# Fitting a helical minibinder to an arginine repressor

A phenylalanine on a β-strand, with leucine and isoleucine side chains nearby, marks a hydrophobic patch on the arginine repressor of a Chloroflexota bacterium. This patch is the target of a 64-residue minibinder made of two helices joined by a loop.

Target sequence: MSKRKRQEAILSLIAKHQIATQEELVERLSRVGMPTTQATVSRDIAELGLVRIGGPESHYGKPSEGLGAASPGGREDRLRRLLRDLPLTVRRGQGIAVLTTTPGSANSIASAIDAVAWPEVIGTLAGDDTIFVALELHPRAYGGLAQRLAGLGAYVQPED

Starting binder: SEEERQELIAEARADIAQYIRAARKFIRKAKARGYSRESVERMRRLAREVLRKKEAYLRRLENS

Backbone model:
């Protein structure tokens, strides 16, 4: 199945329906002849830049084109929105931070982290569900990163 | 279909190429900032583990 065709179908479905969950999107894709998995849909949502819009009855949609995408506050808000839908676990690795998320989501989260340009972060490397974060070499770098990510909804794994 | 399979193969190959470039850049940044040789080698090992998974996926597509 072509990724391009599937992603076009996702955009069409969210334009026609208020879709509240990834499970609902998977079901609707199956009904139009494009069966897929929730992991694949999660990656597609992240790649397309889709977000939840609205309050208690939120649904997937495109972000506003206007404001904030180029500013530090807007880039941090984009990361916050991603982390609402994509769980992220943070732990210390020797000299790096290791982040874990749902399969297929690592690249989008890593790109969003790079875009914020936090001073503790030298750079990121993403697999499918894992992100390695190279940190500045000072004793507060990991703690600073972890605190920022916790403030955006990530789970910071306790250290022993 | 064979056309869909070939598209997936092409996408997997492009993903691997992009990943290798990203891994090289990541390691260069760490070395420039003073990471020890031991730390850099550990980062290389982690990066290779991810690469092996991507390569295994490509081989499954090629052999299906």
């Amino acid at each position: 199945m072509s990724k391009r065709k599937r992603q076009e179908a996702i955009l069409s479905l969210i334009a026609k329906h208020q879709i509240a969950t990834q499970e609902e999107l998977v079901e609707r894709l199956s009904r139009v002849g494009m069966p897929t998995t929730q992991a694949t849909v999660s990656r597609d949502i992240a790649e397309l830049g889709l977000v939840r819009i609205g309050g208690p009855e939120s649904h997937y949609g495109k972000p506003s084109e206007g404001l904030g995408a180029a500013s530090p506050g807007g880039r941090e808000d984009r990361l916050r929105r991603l982390l609402r839908d994509l769980p992220l676990t943070v732990r210390r690795g020797q000299g790096i931070a290791v982040l874990t998320t749902t399969p297929g989501s690592a690249n989008s989260i890593a790109s969003a982290i790079d875009a914020v340009a936090w001073p503790e972060v030298i750079g990121t490397l993403a697999g499918d569900d894992t992100i390695f974060v190279a940190l500045e070499l000072h004793p507060r770098a990991y703690g600073g990163l972890a605190q920022r990510l916790a403030g955006l909804g990530a789970y910071v794994q306790p250290e022993d | 279909s064979e056309e869909e399979r070939q598209e997936l193969i092409a996408e997997a190959r492009a993903d691997i190429a992009q990943y290798i470039r990203a891994a090289r850049k990541f390691i260069r940044k760490a070395k420039a900032r003073g990471y020890s040789r031991e730390s850099v080698e550990r980062m290389r090992r982690l990066a290779r583990e991810v690469l092996r998974k991507k390569e295994a996926y490509l081989r499954r597509l090629e052999n299906s």

In the starting model, the binder's first helix lies across target residues Ile122 to Leu125, and both helices reach target Phe132. The connecting loop meets target Gly95 and Leu137. All structures and effects described here come from computation, not from experiment. Each mutant is made from, and compared with, the best design so far.

## 1. S39Q

Binder Ser39, in the second helix, makes no lasting contact with the target. With glutamine here, predicted binding is greatly improved, and the substitution is kept. Gln39 only grazes target Gly95 and Leu137. Its longer reach may help, though such light contacts hardly explain so large a gain.

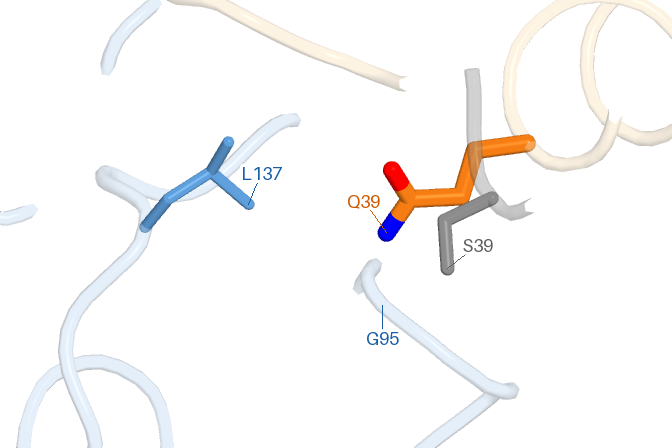
S39Q beside target Gly95 and Leu137, with the old side chain gray, the new one orange and target residues blue. Dashes in these pictures mark polar contacts in a single prediction; some don't hold up in repeat predictions, and the text doesn't count them.

## 2. A47I

Ala47, in the binder's second helix, lightly touches target Leu125 and Phe132. Isoleucine is predicted to destabilize the complex strongly and is not kept. It packs against both residues, but the binder's first helix loses contacts with target Pro35 and Thr40. The added bulk probably shifts the whole binder.

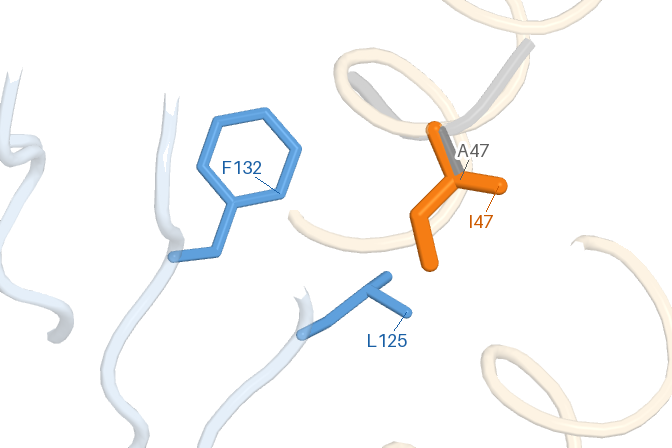
A47I with target Leu125 and Phe132.

## 3. R42S

Binder Arg42, in the second helix, rests against target Gln94 and hydrogen-bonds to its backbone. Serine improves predicted binding and is carried forward. Ser42 has no consistent partner in this model, but binder Lys54 is no longer close to target Arg43. Relief of that repulsion may contribute.

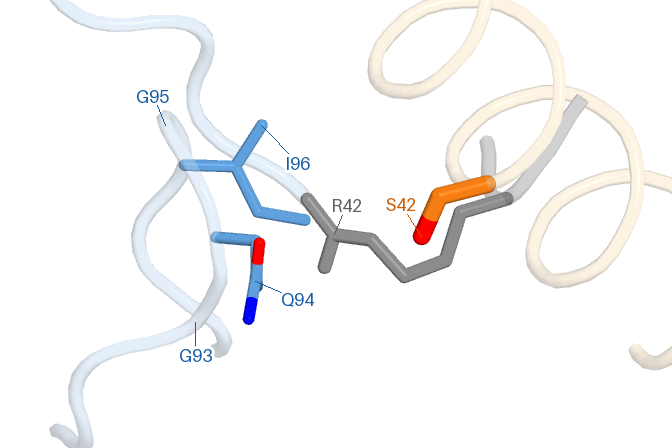
R42S with target residues Gly93 to Ile96.

## 4. E11W/F26L

In the binder's first helix, Glu11 forms a salt bridge with target Arg6 and a hydrogen bond with Thr40. Binder Phe26 covers the target strands at Gly123 to Leu125 and Phe132 to Ala134. Predicted binding is sharply reduced, and the pair is discarded. The mutant cannot be placed reliably on the target. Loss of the charge, the ring or both could be responsible.

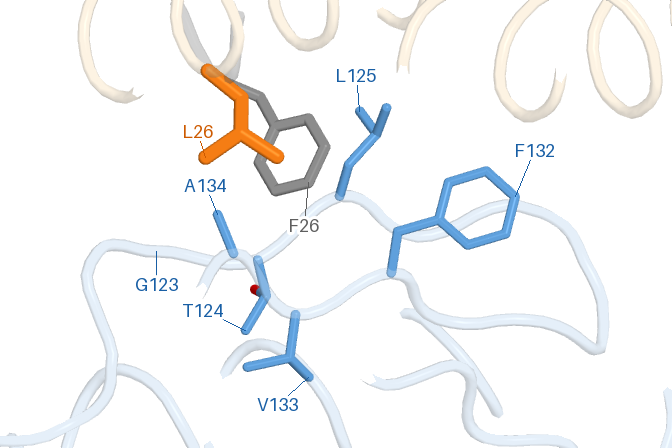
F26L with target Gly123 to Leu125 and Phe132 to Ala134.

## 5. K54Q

Lys54, late in the binder's second helix, just reaches target Gly127. Glutamine greatly reduces predicted binding, so lysine stays. Gln54 finds no regular partner, although the binder gains contacts elsewhere with target Lys3, Gly127 and Thr130. The contacts do not explain the loss; perhaps a positive charge suits the neighboring target Asp128 and Asp129.

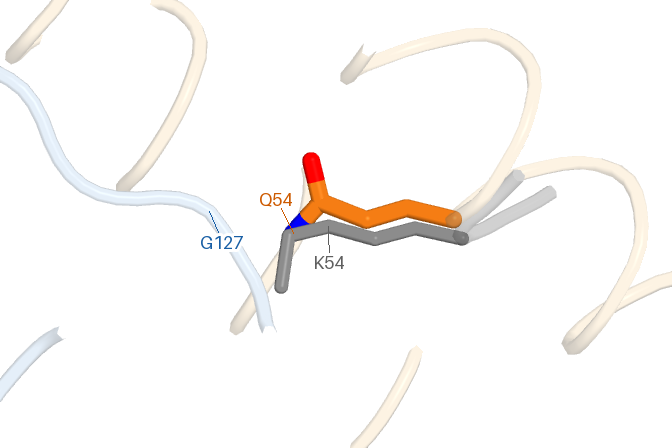
K54Q with target Gly127.

## 6. A22Q/Y35I

Binder Ala22, in the first helix, brushes target Leu125. Tyr35, in the binder's loop, hydrogen-bonds to the backbone of target Gly95 and Leu135 and lies against Gly95 and Leu137. Together the substitutions are predicted to destabilize the complex severely, and neither is kept. No dependable binding arrangement emerges. Isoleucine cannot supply tyrosine's hydrogen bonds, a plausible cause, although A22Q may also contribute.

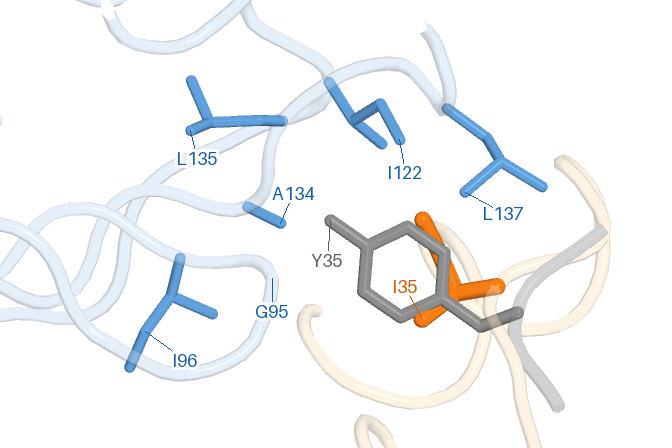
Y35I among target residues including Gly95, Leu135 and Leu137.

## 7. F26L/L46M

Binder Phe26 spans the target strands, while Leu46 in the second helix presses on target Phe132. This mutant shows much reduced predicted binding and is set aside. Met46 reaches target Ile96 as well as Phe132, but Leu26 retains only target Gly123 and Ala134. The shrunken footprint at position 26 is a likely cause, though neither substitution is tested alone.

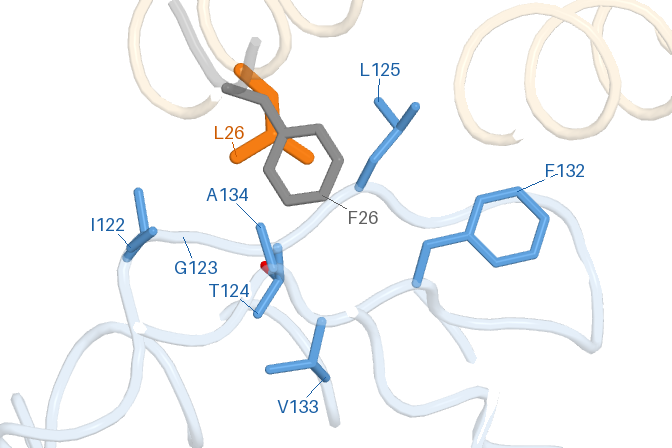
F26L with target Ile122 to Leu125 and Phe132 to Ala134.

## 8. A22N/M43T

Binder Ala22 skims target Leu125, and Met43, in the second helix, makes slight contact with target Ile96 and Ala134. The pair is predicted to stabilize the complex and joins the best design so far. Both new residues touch the target only lightly, Asn22 at Leu125 and Thr43 at Gln94 and Ile96. However, binder Phe26 and Tyr35 now pack against target Ile96, and binder Gln39 against target Gln94. The binder may sit more closely, but the credit cannot be divided between the substitutions.

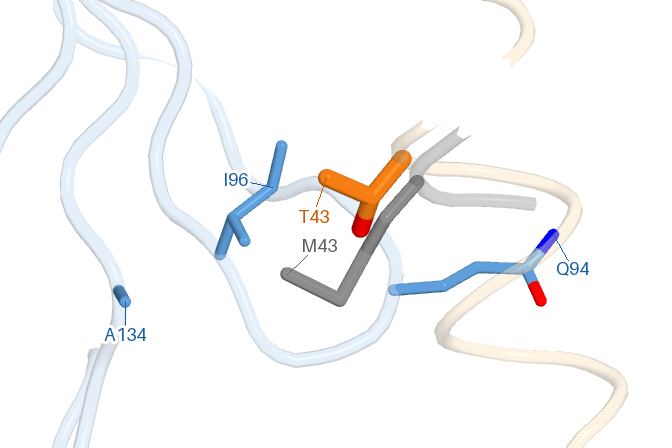
M43T with target Gln94, Ile96 and Ala134.

## 9. Y19W

Tyr19, in the binder's first helix, lies on target Leu125 and Ala126. Predicted binding is greatly reduced with tryptophan, and tyrosine remains. The larger ring also reaches target Gly127 and Phe132, and the helix gains contacts near the target's N-terminus. Yet binder Ala23 loses its packing with target Leu125, as does binder Val50 with Phe132. Tryptophan seems to gain surface at its neighbors' expense.

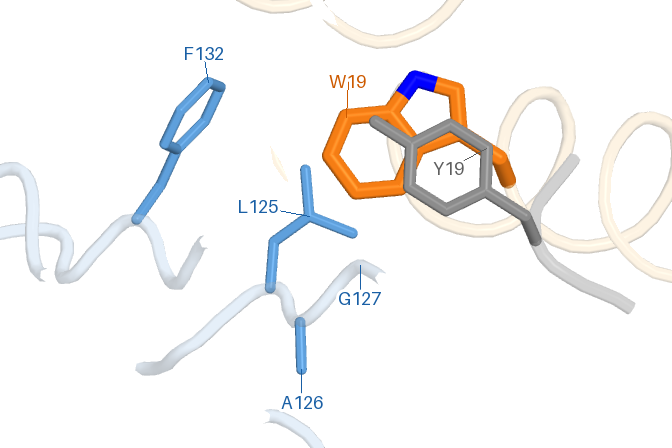
Y19W with target Leu125, Ala126, Gly127 and Phe132.

## 10. D15L/Y19W

Binder Asp15 has no persistent target contact, while Tyr19, one helical turn away, meets target Leu125 and Ala126. Replacing both causes a large reduction in predicted binding, and the mutant is dropped. Its position on the target is uncertain. Leu15 evidently fails to rescue Trp19, which is already unfavorable alone.

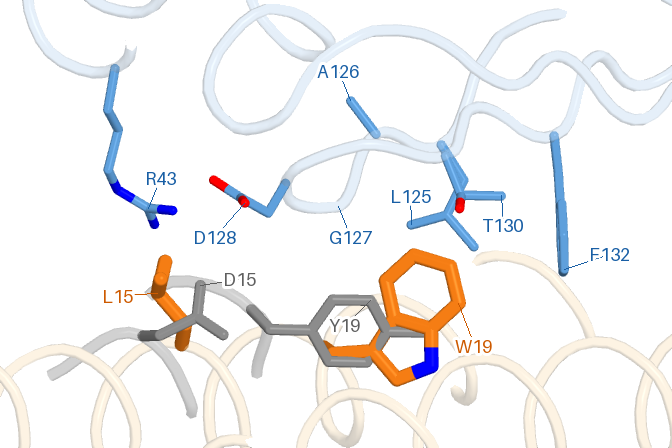
D15L/Y19W with target residues including Arg43, Leu125 to Asp128 and Phe132.

## 11. Q39S

Binder Gln39 now lies against target Gln94. Returning it to serine is predicted to destabilize the complex greatly, so glutamine is retained. Ser39 only brushes target Gln94 and Gly95, and binder Phe26 loses its contact with target Ile96. As in the first mutant, a longer side chain appears to suit this target loop.

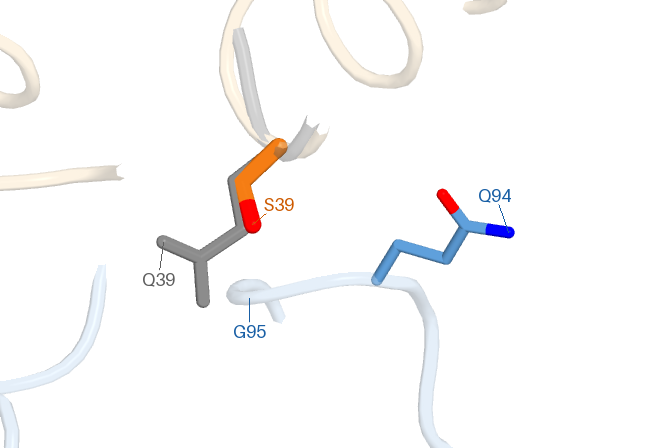
Q39S with target Gln94 and Gly95, the old binder superimposed on the new pose.

## 12. Y35L

Binder Tyr35 hydrogen-bonds to the target backbone at Gly95 and Leu135 and nestles against Gly95, Ile96 and Leu137. Leucine sharply reduces predicted binding and is rejected. Only the contact with target Leu137 survives, suggesting that hydrophobicity alone cannot replace the ring and its hydroxyl.

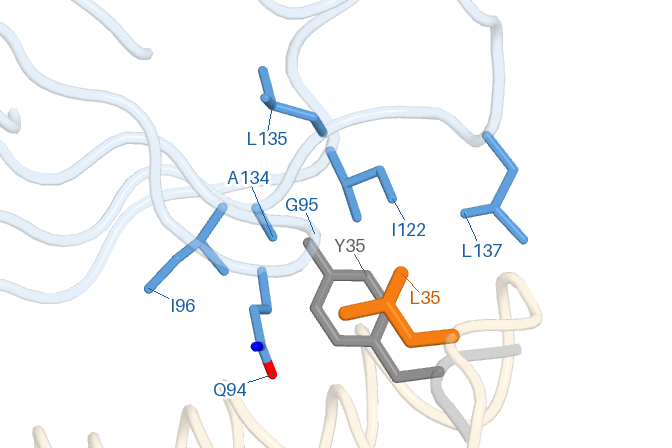
Y35L with target residues including Gly95, Ile96, Leu135 and Leu137.

## 13. Y35S

The same binder tyrosine, bridging target Gly95 and Leu135, becomes serine. Predicted binding is greatly reduced, and Tyr35 stays. The model yields no trustworthy placement. Serine has a hydroxyl, but presumably lacks the length to deliver it to the target backbone and the surface to pack there.

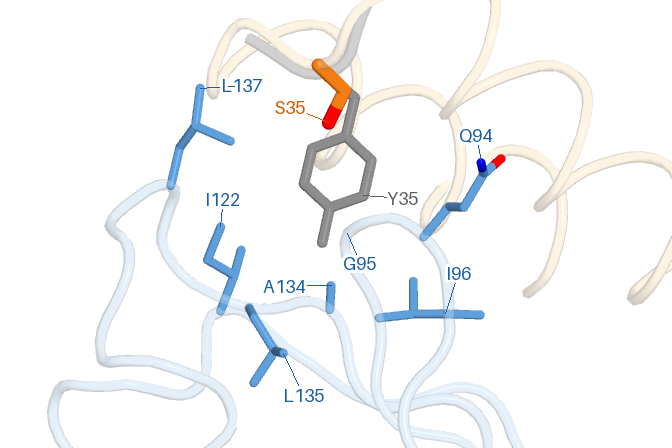
Y35S near target Gln94 to Ile96, Leu135 and Leu137.

## 14. Q39N

Binder Gln39, which contacts target Gln94, is shortened by one methylene group. The result is a large predicted destabilization, and the substitution is not adopted. Asn39 still meets target Gln94, and binder Lys29 gains packing with target Ile122, but binder Phe26 parts from target Ile96. Serine causes the same separation, so glutamine's length may help seat the binder.

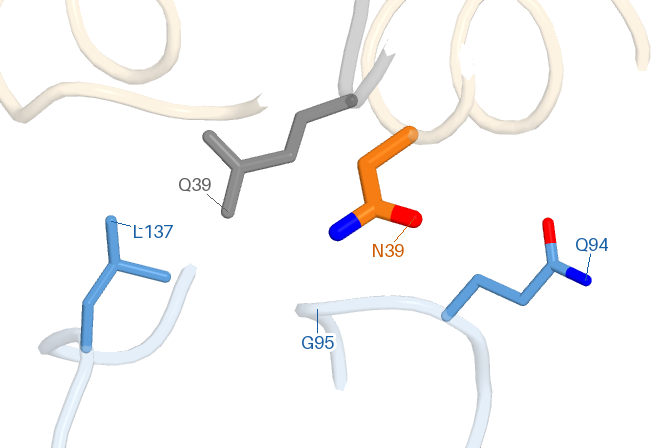
Q39N with target Gln94, Gly95 and Leu137.

## 15. K29E/G34L

Binder Lys29, in the first helix, grazes target Ile122, and Gly34, in the binder's loop, grazes target Leu137. Predicted binding is far weaker for this mutant, which is discarded. No well-defined complex is obtained. Glutamate might repel target Glu136, or leucine might strain a turn that needs glycine; the effects cannot be separated.

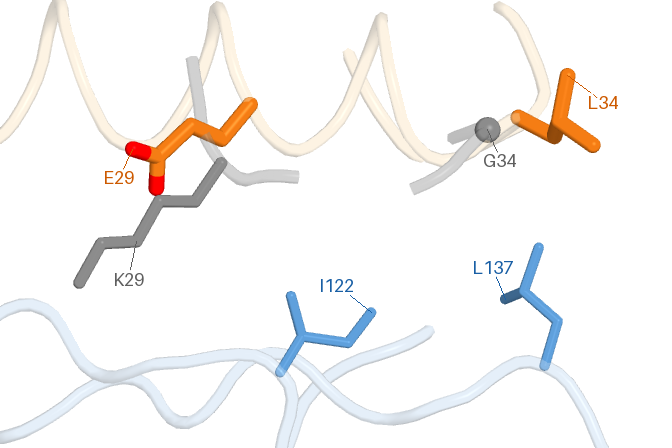
K29E/G34L with target Ile122 and Leu137.

## 16. R33A

Arg33 ends the binder's first helix, leaning on target Ile122 and forming a salt bridge with Glu136. With alanine, predicted binding is essentially unchanged, and the best design so far keeps arginine. Ala33 lightly touches target Ile122 and Leu137, while binder Lys29 packs against Ile122. The salt bridge may be worth little, or lysine may compensate.

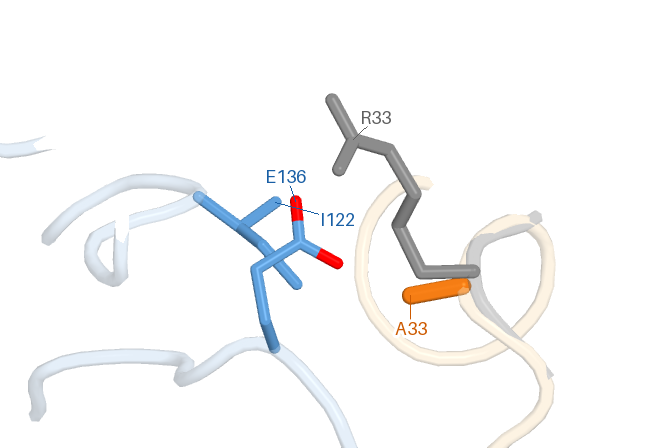
R33A with target Ile122 and Glu136.

## 17. L46V

Leu46, in the binder's second helix, sits against target Phe132. Valine is predicted to destabilize the complex strongly and is not kept. The mutant has no reliable bound position. Shorter and β-branched, valine may fall short of the ring, and it also favors helices less than leucine does.

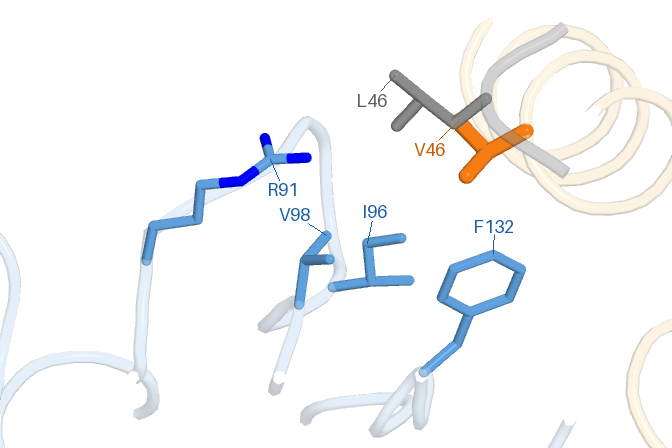
L46V with target Arg91, Ile96, Val98 and Phe132.

## The resulting design

The best design overall is mutant 8, which carries A22N/S39Q/R42S/M43T. Its predicted binding is greatly improved over the start, and its interface is modelled with confidence. In this final model, binder Ser42 joins Gln39 against target Gln94.

Final binder: SEEERQELIAEARADIAQYIRNARKFIRKAKARGYSREQVESTRRLAREVLRKKEAYLRRLENS

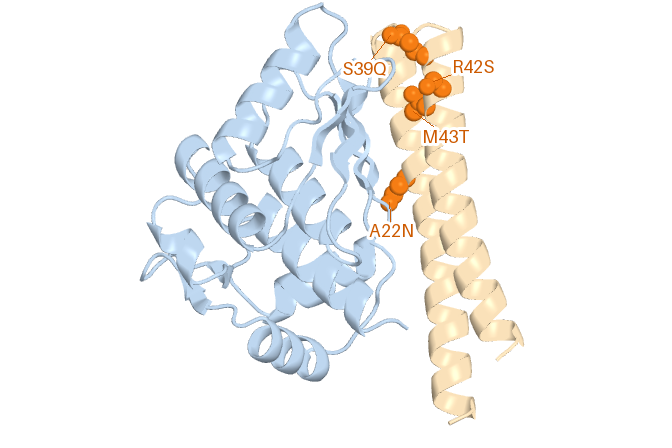
The final complex, with the target pale blue, the binder pale orange and side chains that differ from the start as orange spheres.

## What the target asks of a binder

The predictions favor a closely fitted hydrophobic face over target Leu125 and Phe132, built from binder Tyr19, Ala23, Phe26, Leu46 and Val50. Size matters in both directions: tryptophan at 19, isoleucine in place of Ala47 and valine at 46 are all disfavored. A broad aromatic ring appears to suit position 26, although leucine is tested there only alongside other substitutions.

At the target's loops, the models prefer binder Tyr35, which combines packing with backbone hydrogen bonds, over leucine or serine. They also prefer Gln39 to the shorter serine or asparagine.

Around the binder's rim, the predictions favor serine over arginine at 42, Asn22 and Thr43 as a pair, and lysine over glutamine at 54. They disfavor K29E/G34L, while the salt bridge from Arg33 appears dispensable. Extra bulk is best avoided where it gains contacts for one side chain but costs packing elsewhere.